# A minibinder against a Flavobacteriaceae DnaA-like protein

The starting design was a 67-residue minibinder that rested its first and third helices against a mostly helical surface of a DnaA-like protein from Flavobacteriaceae. However plausible, the structures and binding effects described here were computed, not measured.

Target sequence: MKKTAHDYHDLQQSIDSLIGKFGLQKTIEVIDSLTSNTELTTQDKEKVKLLLVFIISQSIEVFDLKEENFYTSSVQEYREARMSCYYLLKKYTDSSYAKIGESFNQSKRAILYNYHKCDEILSIPQFYKPFVEKFKILENNIINFIAKLN

Starting binder: GIKVIKQFVEALQSFDLPPDLKRRIRAFVAAYRDAKRRGAPPEEFARLEREGQELMAEGIEAIAASQ

Here is the predicted structure of the unmutated complex.
Amino acid sequence: MKKTAHDYHDLQQSIDSLIGKFGLQKTIEVIDSLTSNTELTTQDKEKVKLLLVFIISQSIEVFDLKEENFYTSSVQEYREARMSCYYLLKKYTDSSYAKIGESFNQSKRAILYNYHKCDEILSIPQFYKPFVEKFKILENNIINFIAKLN
Amino acid sequence: GIKVIKQFVEALQSFDLPPDLKRRIRAFVAAYRDAKRRGAPPEEFARLEREGQELMAEGIEAIAASQ
């Protein structure tokens, strides 16, 4: 008996039980809510735009950058700050990679690469301590900001 | 920096804010545009930055209070 096949059967039984108890539509709504892990769920364009500018502002401050070089510098701290922005925008908004790229004049592929790179770095934080310390401060500021918007 | 603060304060204009705050935001945006056009000294941009930070904070609180 293979673990994967057994786990899938158990999942099917659980879904069928939910459908039987609540109906198909309610079950879809429950499953959708369980797959969401963001507190910022609004499609409000004004709030997303405000959050975008806030994230950029905070990344410049936290990484101690010069605003005039933020979008163009290839220096490691600038690249890390921009990568953090892409990651946090994807995490805390419904924006697509392509939409995020429009805000930074970057391709969808460049945003996707940086998202996965950031995710990889965060999985081994002991090797990237200076960056991870800044990232945690930035993310905390963003979480507090989102709480005020909601 | 002053540029990103101005962008944030401009984005606040899309919200339903108290009339006094809306007037101060419009005045700030106009003051920034004038200072940039004139090539104002750094001291003037520093004052604008502090005012902009105050408007950011007031805008956030006004939005939160309206929820």
């Amino acid at each position: 008996m293979k673990k994967t096949a057994h786990d899938y059967h158990d999942l099917q039984q659980s879904i069928d039980s939910l459908i039987g108890k609540f109906g198909l539509q309610k079950t879809i709504e429950v499953i959708d809510s369980l797959t969401s892990n963001t507190e910022l769920t609004t499609q409000d364009k004004e709030k997303v735009k405000l959050l975008l500018v806030f994230i950029i502002s905070q990344s410049i401050e936290v990484f101690d950058l010069k605003e005039e070089n933020f979008y163009t510098s290839s220096v490691q701290e600038y690249r890390e700050a921009r990568m953090s922005c892409y990651y946090l925008l994807k995490k805390y908004t419904d924006s697509s990679y392509a939409k995020i790229g429009e805000s930074f004049n970057q391709s969808k592929r460049a945003i996707l690469y940086n998202y996965h790179k950031c995710d990889e770095i965060l999985s081994i934080p002991q090797f990237y301590k200076p960056f991870v310390e800044k990232f945690k401060i930035l993310e905390n500021n963003i979480i507090n900001f989102i709480a005020k918007l909601n | 920096g002053i540029k990103v603060i101005k962008q944030f304060v401009e984005a606040l204009q899309s919200f339903d804010l108290p009339p006094d705050l809306k007037r101060r935001i419009r005045a700030f945006v106009a003051a920034y545009r004038d200072a940039k056009r004139r090539g104002a000294p750094p001291e003037e941009f520093a004052r604008l930055e502090r005012e902009g930070q105050e408007l950011m904070a007031e805008g956030i609180e006004a939005i939160a209070a309206s929820q």

Binder Val4, Gln7, Phe8 and Leu12 covered a largely hydrophobic patch around target Leu50, Val53 and Phe54, while Ser14 and Phe15 lay against target Glu46. The binder's N-terminal backbone hydrogen-bonded to target Glu67, and helix 3 met target Phe145, Lys148 and Leu149. Each round edited the best binder so far, the incumbent, and edits were carried forward only where stated.

## The C-terminal tail and helix 1

Round 1. The p.Gln67Asp binder was predicted to grip the target about as tightly as the incumbent. The terminal glutamine had leaned on target Asn150, whereas aspartate only grazed target Lys47, Leu149 and Asn150, so the original contact probably mattered little.

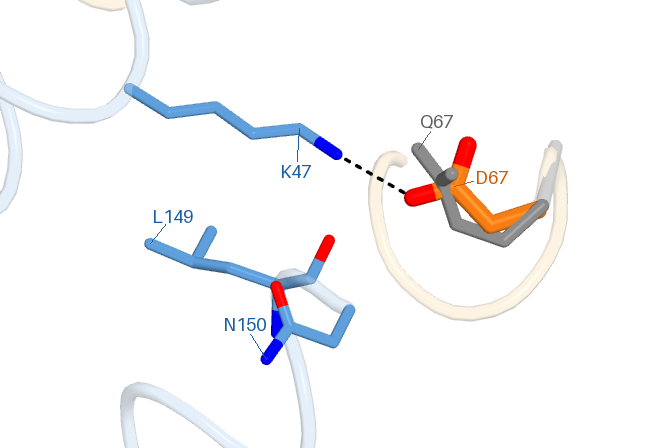
The p.Gln67Asp edit near target Lys47, Leu149 and Asn150, with the old side chain gray, the new one orange and target residues blue. Here and below, any dashes link polar atoms that lie close in one sampled model; only those that persist from model to model count as bonds in the text.

Round 2. The p.Phe8Ile variant seemed, in prediction, to bind less strongly than the incumbent. Binder Phe8 had nestled among target Leu50, Val53, Phe54 and Phe145. The variant could not be placed reliably, but a smaller, β-branched side chain would plausibly underfill that patch.

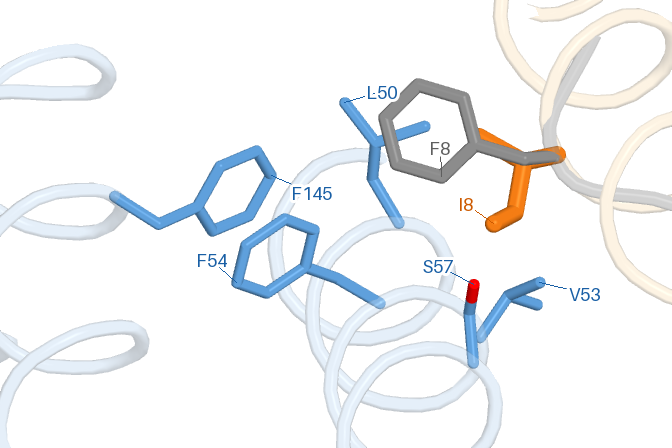
Overlaid on the incumbent's pose, p.Phe8Ile among target Leu50, Val53, Phe54 and Phe145.

Round 3. Assessed p.Lys3Thr, p.Leu12Ser and p.Phe15Pro together; the modelled binder underperformed the incumbent. Binder Lys3 had engaged target Glu67, while Leu12 and Phe15 had covered target Leu50. The new arrangement was uncertain; lost hydrophobic cover was a possible cause, though no edit was isolated.

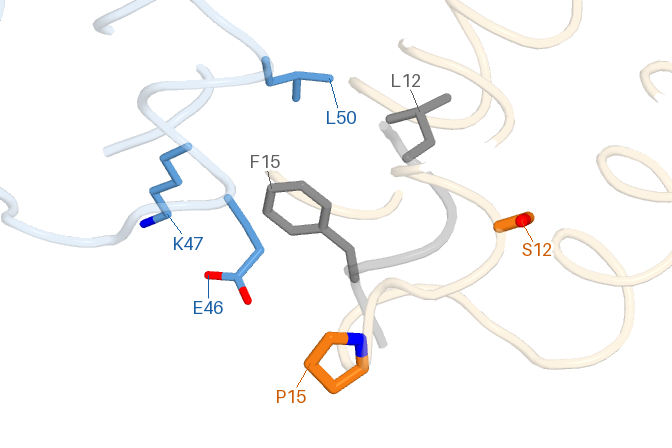
Overlay of p.Phe15Pro and p.Leu12Ser near target Glu46, Lys47 and Leu50.

Round 4. With p.Phe8Leu, the binder ranked below the incumbent in predicted binding, and its placement was unresolved. Leucine lacks isoleucine's β-branch, so the shared problem was more likely the loss of a broad ring beside target Phe54 and Phe145.

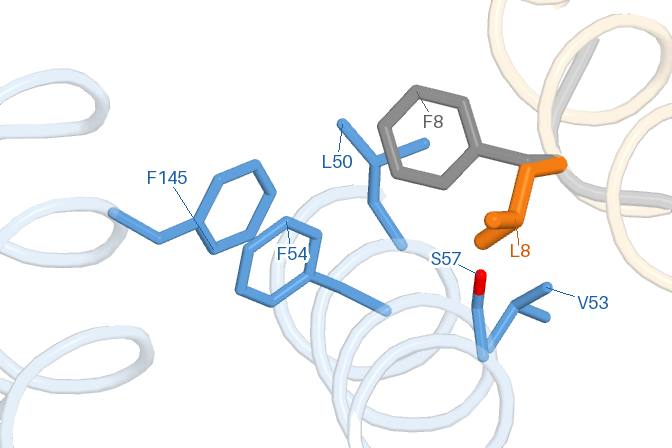
Overlay of p.Phe8Leu among target Leu50, Val53, Phe54 and Phe145.

Round 5. Annotation: p.Ala11Gln made predicted binding far better, and this variant became the incumbent. Alanine had only brushed target Leu50. Glutamine reached from helix 1 to lie along target Lys49 and Leu50 and hydrogen-bond to Glu46, apparently suiting a spot where hydrophobic surface meets charge. Binder Gln67 also gained a hydrogen bond to target Lys47.

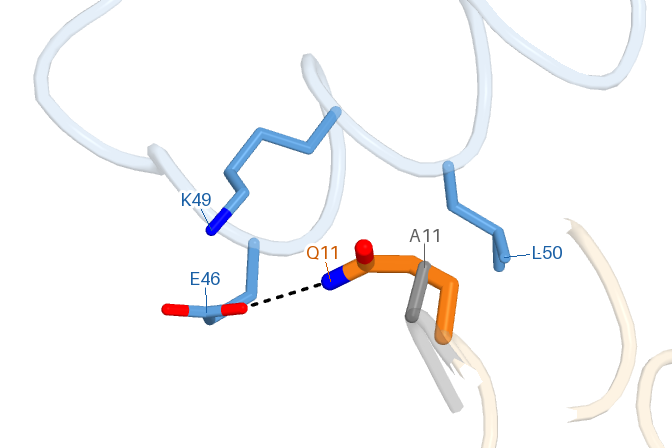
The p.Ala11Gln edit beside target Glu46, Lys49 and Leu50.

## The chain ends and the rim at target Glu46

Round 6. With p.Gly1Tyr installed, the binder was expected to prove far inferior. Glycine had skimmed target Ile60 and Glu67, and the variant had no dependable placement. Those faint contacts did not explain the loss, though a bulky ring might crowd the neighboring backbone hydrogen bonds.

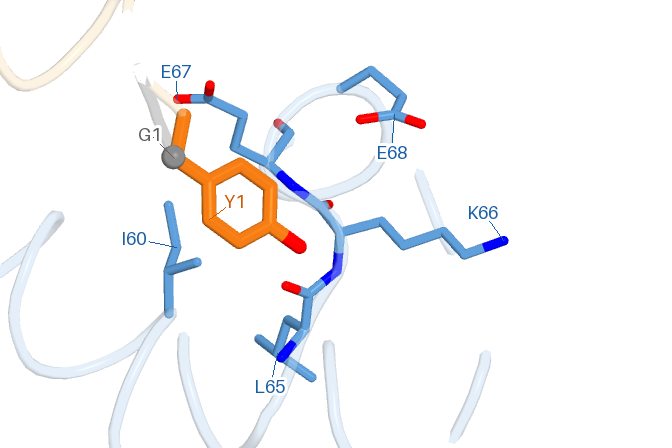
Overlay of p.Gly1Tyr near target Ile60 and Glu67.

Round 7. The p.Gln11Val form was predicted to grip less tightly. Valine kept the contacts with target Lys49 and Leu50 but lost the hydrogen bond to Glu46, suggesting that glutamine's polar tip mattered. A new backbone hydrogen bond from binder Gly1 to target Glu67 evidently did not compensate.

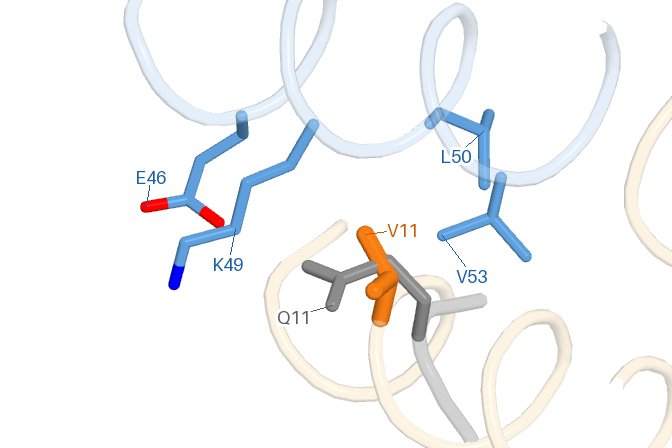
The p.Gln11Val edit beside target Glu46, Lys49 and Leu50.

Round 8. The modelled p.Gln67Asn variant seemed to bind about as strongly as the incumbent. Glutamine had hydrogen-bonded to target Lys47 and touched Leu149. The shorter amide instead bonded to the backbone of target Leu149 and Asn150, apparently an even trade.

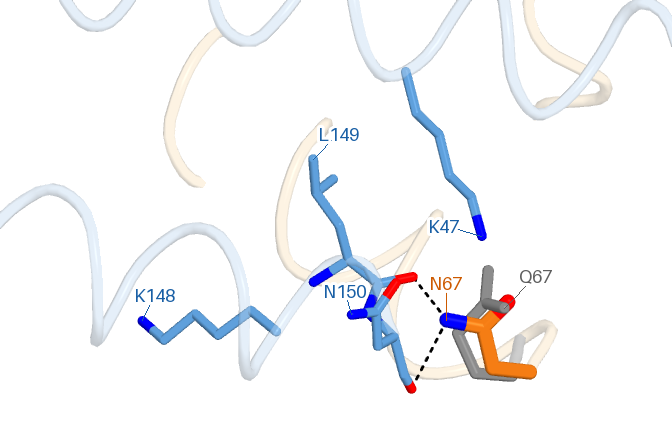
The p.Gln67Asn edit near target Lys47, Leu149 and Asn150.

Round 9. Assessed p.Phe15Asp; the binder fell far short of the incumbent in predicted binding. From the loop after helix 1, the ring had covered target Glu46, Lys47 and Leu50. No trustworthy complex emerged, but aspartate would presumably give up that packing and repel target Glu46.

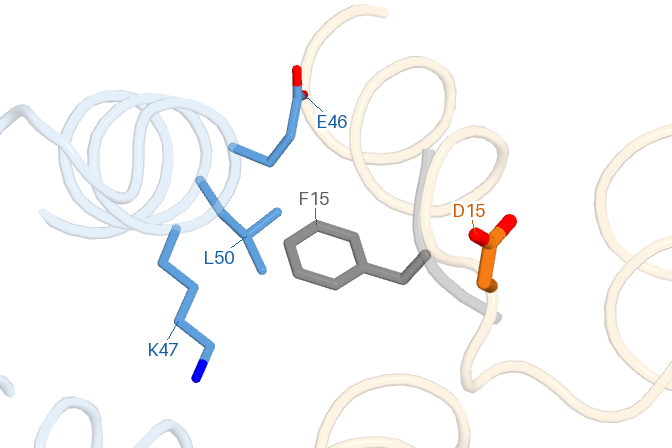
Overlay of p.Phe15Asp against target Glu46, Lys47 and Leu50.

Round 10. With p.Gly1Glu, p.Gln11Arg and p.Ser14Asn, computed binding ranked far below the incumbent's. Binder Gln11 and Ser14 had both hydrogen-bonded to target Glu46, and the variant's contacts were unclear. Disturbing those bonds or bringing an acid near target Glu67 could each have contributed.

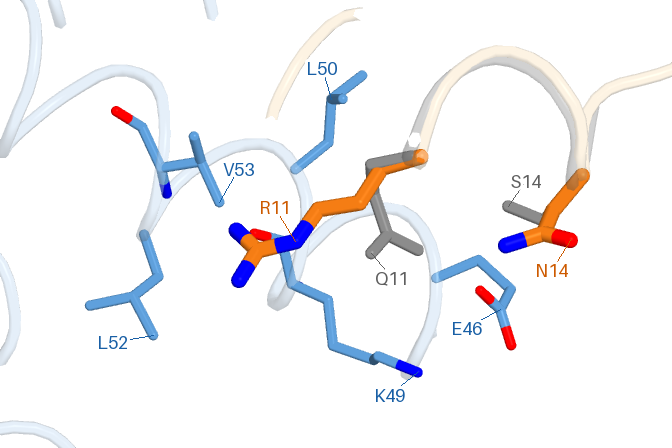
Overlay of p.Gln11Arg and p.Ser14Asn near target Glu46, Lys49 and Leu50.

Round 11. Annotation: p.Ile2His, p.Val4Leu and p.Ala64Trp together made predicted binding far worse. Binder Ile2 and Val4 had made backbone hydrogen bonds to target Glu67, with Val4 against target Ile56 and Ser57, and binder Ala64 against target Lys148. Larger side chains may not have fitted, but the uncertain geometry singled out none.

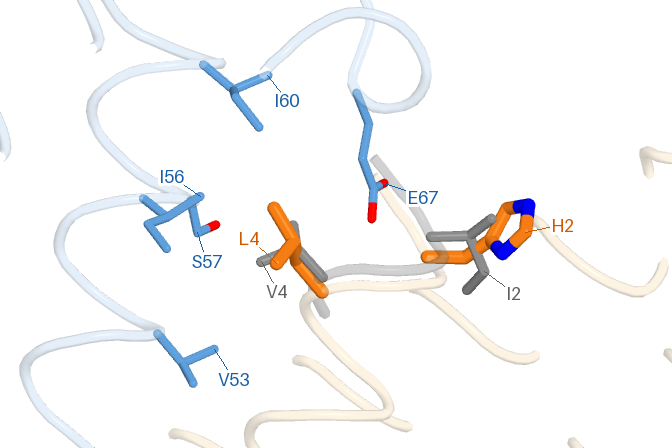
The p.Val4Leu and p.Ile2His edits near target Ile56, Ser57 and Glu67.

## Helix 3 and the central patch

Round 12. With p.Gln53Arg installed, the binder was expected to prove superior, and it became the incumbent. Glutamine at this helix 3 position had made no lasting target contact. Arginine, longer and positively charged, formed a salt bridge with target Glu61, the likely source of the gain.

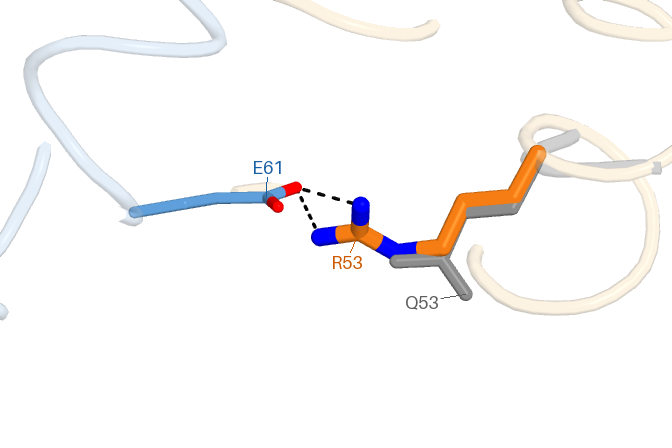
The p.Gln53Arg edit beside target Glu61.

Round 13. The form carrying p.Leu12Val, p.Arg53Leu and p.Ile63Gln was predicted to grip far less tightly. It found no settled position. Leucine could not keep the salt bridge to target Glu61, and the other edits plausibly thinned hydrophobic contact with target Leu50 and Leu149.

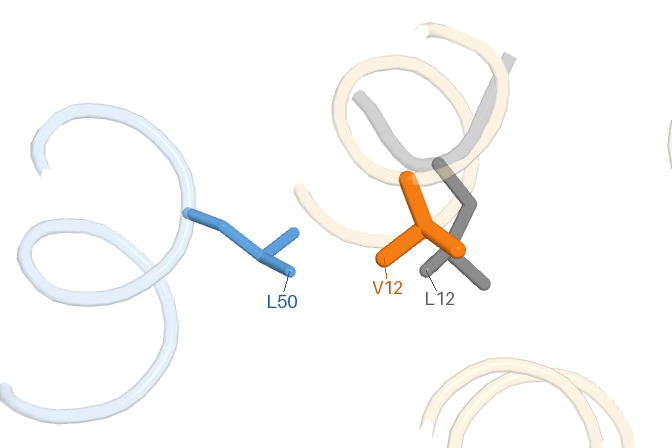
Overlay of p.Leu12Val against target Leu50.

Round 14. The variant combining p.Phe8Leu, p.Leu12Phe and p.Glu61Gln seemed, as modelled, to bind far less strongly, and its docking was ambiguous. Leucine at binder position 8 had already fared worse alone. Added bulk against target Leu50, and removal of the charge that paired binder Glu61 with target Lys148, may have compounded that.

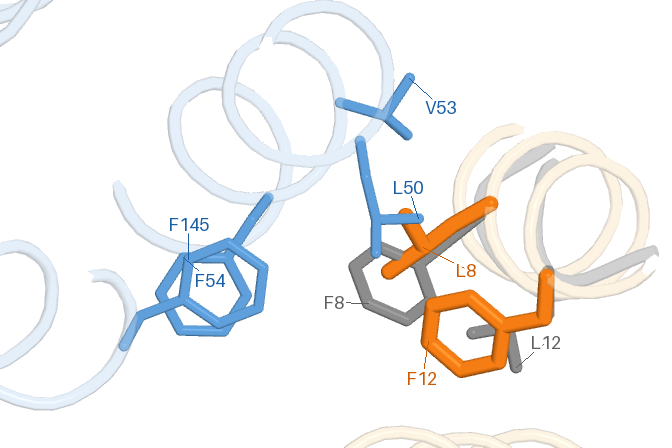
Overlay of p.Phe8Leu and p.Leu12Phe among target Leu50, Phe54 and Phe145.

Round 15. Assessed p.Met56Tyr; the binder was predicted to underperform the incumbent by a wide margin. Methionine, on helix 3, had scarcely reached target Ser57, and the variant gave no reliable complex. The contacts left this unexplained, although a rigid ring might not fit where a flexible chain did.

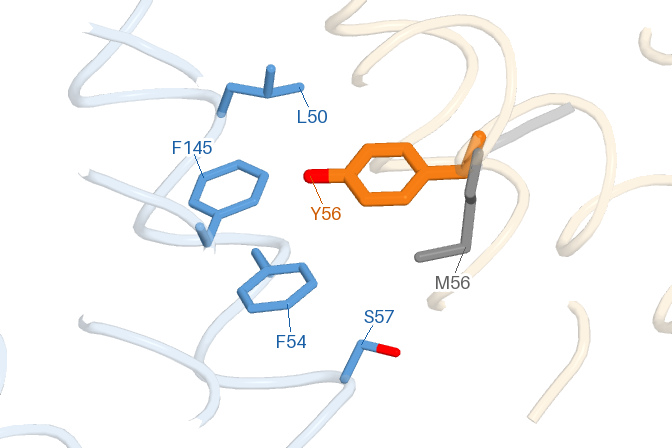
Overlay of p.Met56Tyr near target Phe54, Ser57 and Phe145.

Round 16. With p.Phe8Trp, p.Gln11Tyr and p.Met56Ile, predicted binding ranked far below the incumbent's. The new contacts could not be assigned. Larger rings may have crowded target Leu50, and the amide that bonded to target Glu46 was gone, but the edits' effects were inseparable.

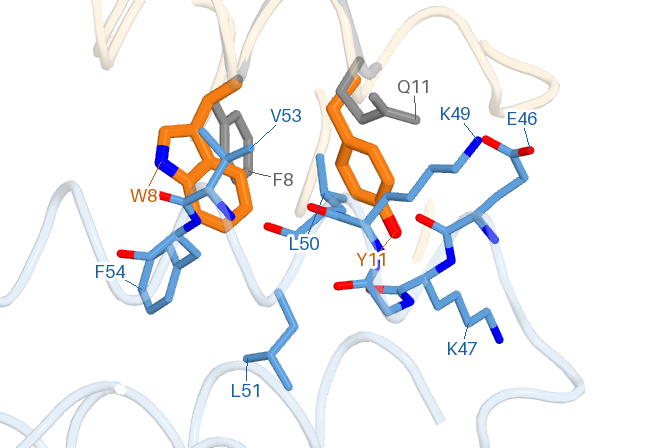
Overlay of p.Phe8Trp and p.Gln11Tyr around target Glu46, Leu50 and Phe54.

Round 17. Annotation: p.Gly1Asn, p.Phe8Asp and p.Ala64Val made computed binding far worse, with no clear binding mode. A carboxylate facing target Leu50 and Phe54 would be costly to bury, although extra bulk near target Glu67 or Lys148 could also have mattered.

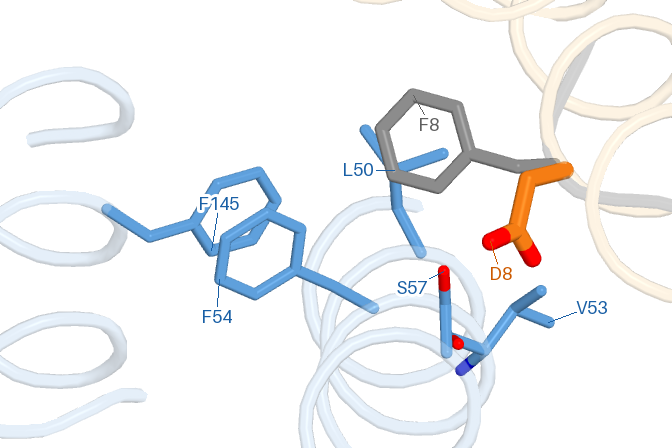
Overlay of p.Phe8Asp among target Leu50, Val53, Phe54 and Phe145.

## The edges of the interface

Round 18. With p.Lys6Tyr, p.Ser14Lys and p.Gln67Asn installed, the binder was expected to prove superior, and all three edits were kept. Neither residue at binder position 6 touched the target consistently. Binder Lys14 lost serine's hydrogen bond but still lay against target Glu46, where its charge may have helped. Binder Asn67 kept the contact with target Asn150 and added hydrogen bonds to the backbone of target Lys148 and Asn150.

Elsewhere, binder Val4 gained packing against target Glu67, and binder Gln11 a hydrogen bond to the backbone of target Glu46. No single edit could be credited; p.Gln67Asn alone had been about neutral in an earlier incumbent.

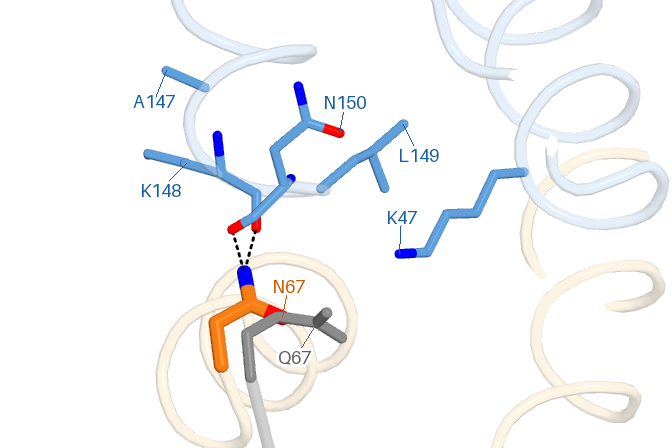
The p.Gln67Asn edit near target Lys148, Leu149 and Asn150.

## The whole interface

The best design came from round 18 and carried p.Lys6Tyr, p.Ala11Gln, p.Ser14Lys, p.Gln53Arg and p.Gln67Asn. It was predicted to bind far better than the start, through a confidently modelled interface.

Final binder: GIKVIYQFVEQLQKFDLPPDLKRRIRAFVAAYRDAKRRGAPPEEFARLEREGRELMAEGIEAIAASN

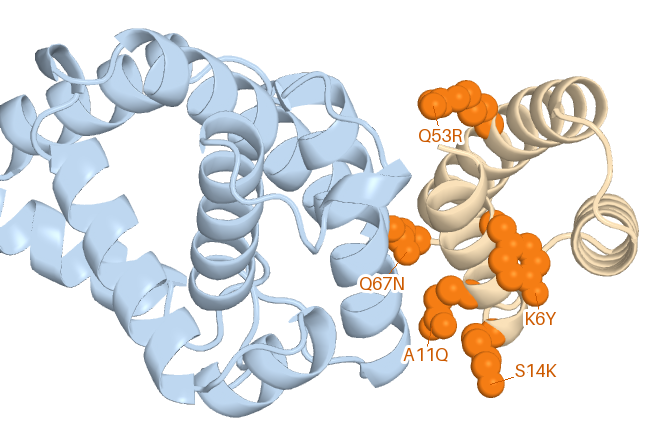
The final complex, with the target pale blue, the binder pale orange and side chains differing from the start as orange spheres.

For this target, the predictions favored a hydrophobic center with polar partners around it. Binder Phe8 and Phe15, alongside Val4 and Leu12, covered the patch around target Leu50, while binder Ile60 and Ile63 met target Phe145 and Leu149. At the rim, they favored glutamine at position 11, able both to pack and to hydrogen-bond to target Glu46, and arginine at 53 facing target Glu61. The best design also retained the backbone hydrogen bonds to target Glu67 and the salt bridge to target Lys148, while binder position 67 tolerated several polar residues.

The predictions argued against aliphatic replacements at binder position 8, an acid at 15, short nonpolar side chains at 11, and tyrosine at 1 or 56. Enlarging positions 4 and 64 looked risky too, though that was seen only in combination with other edits.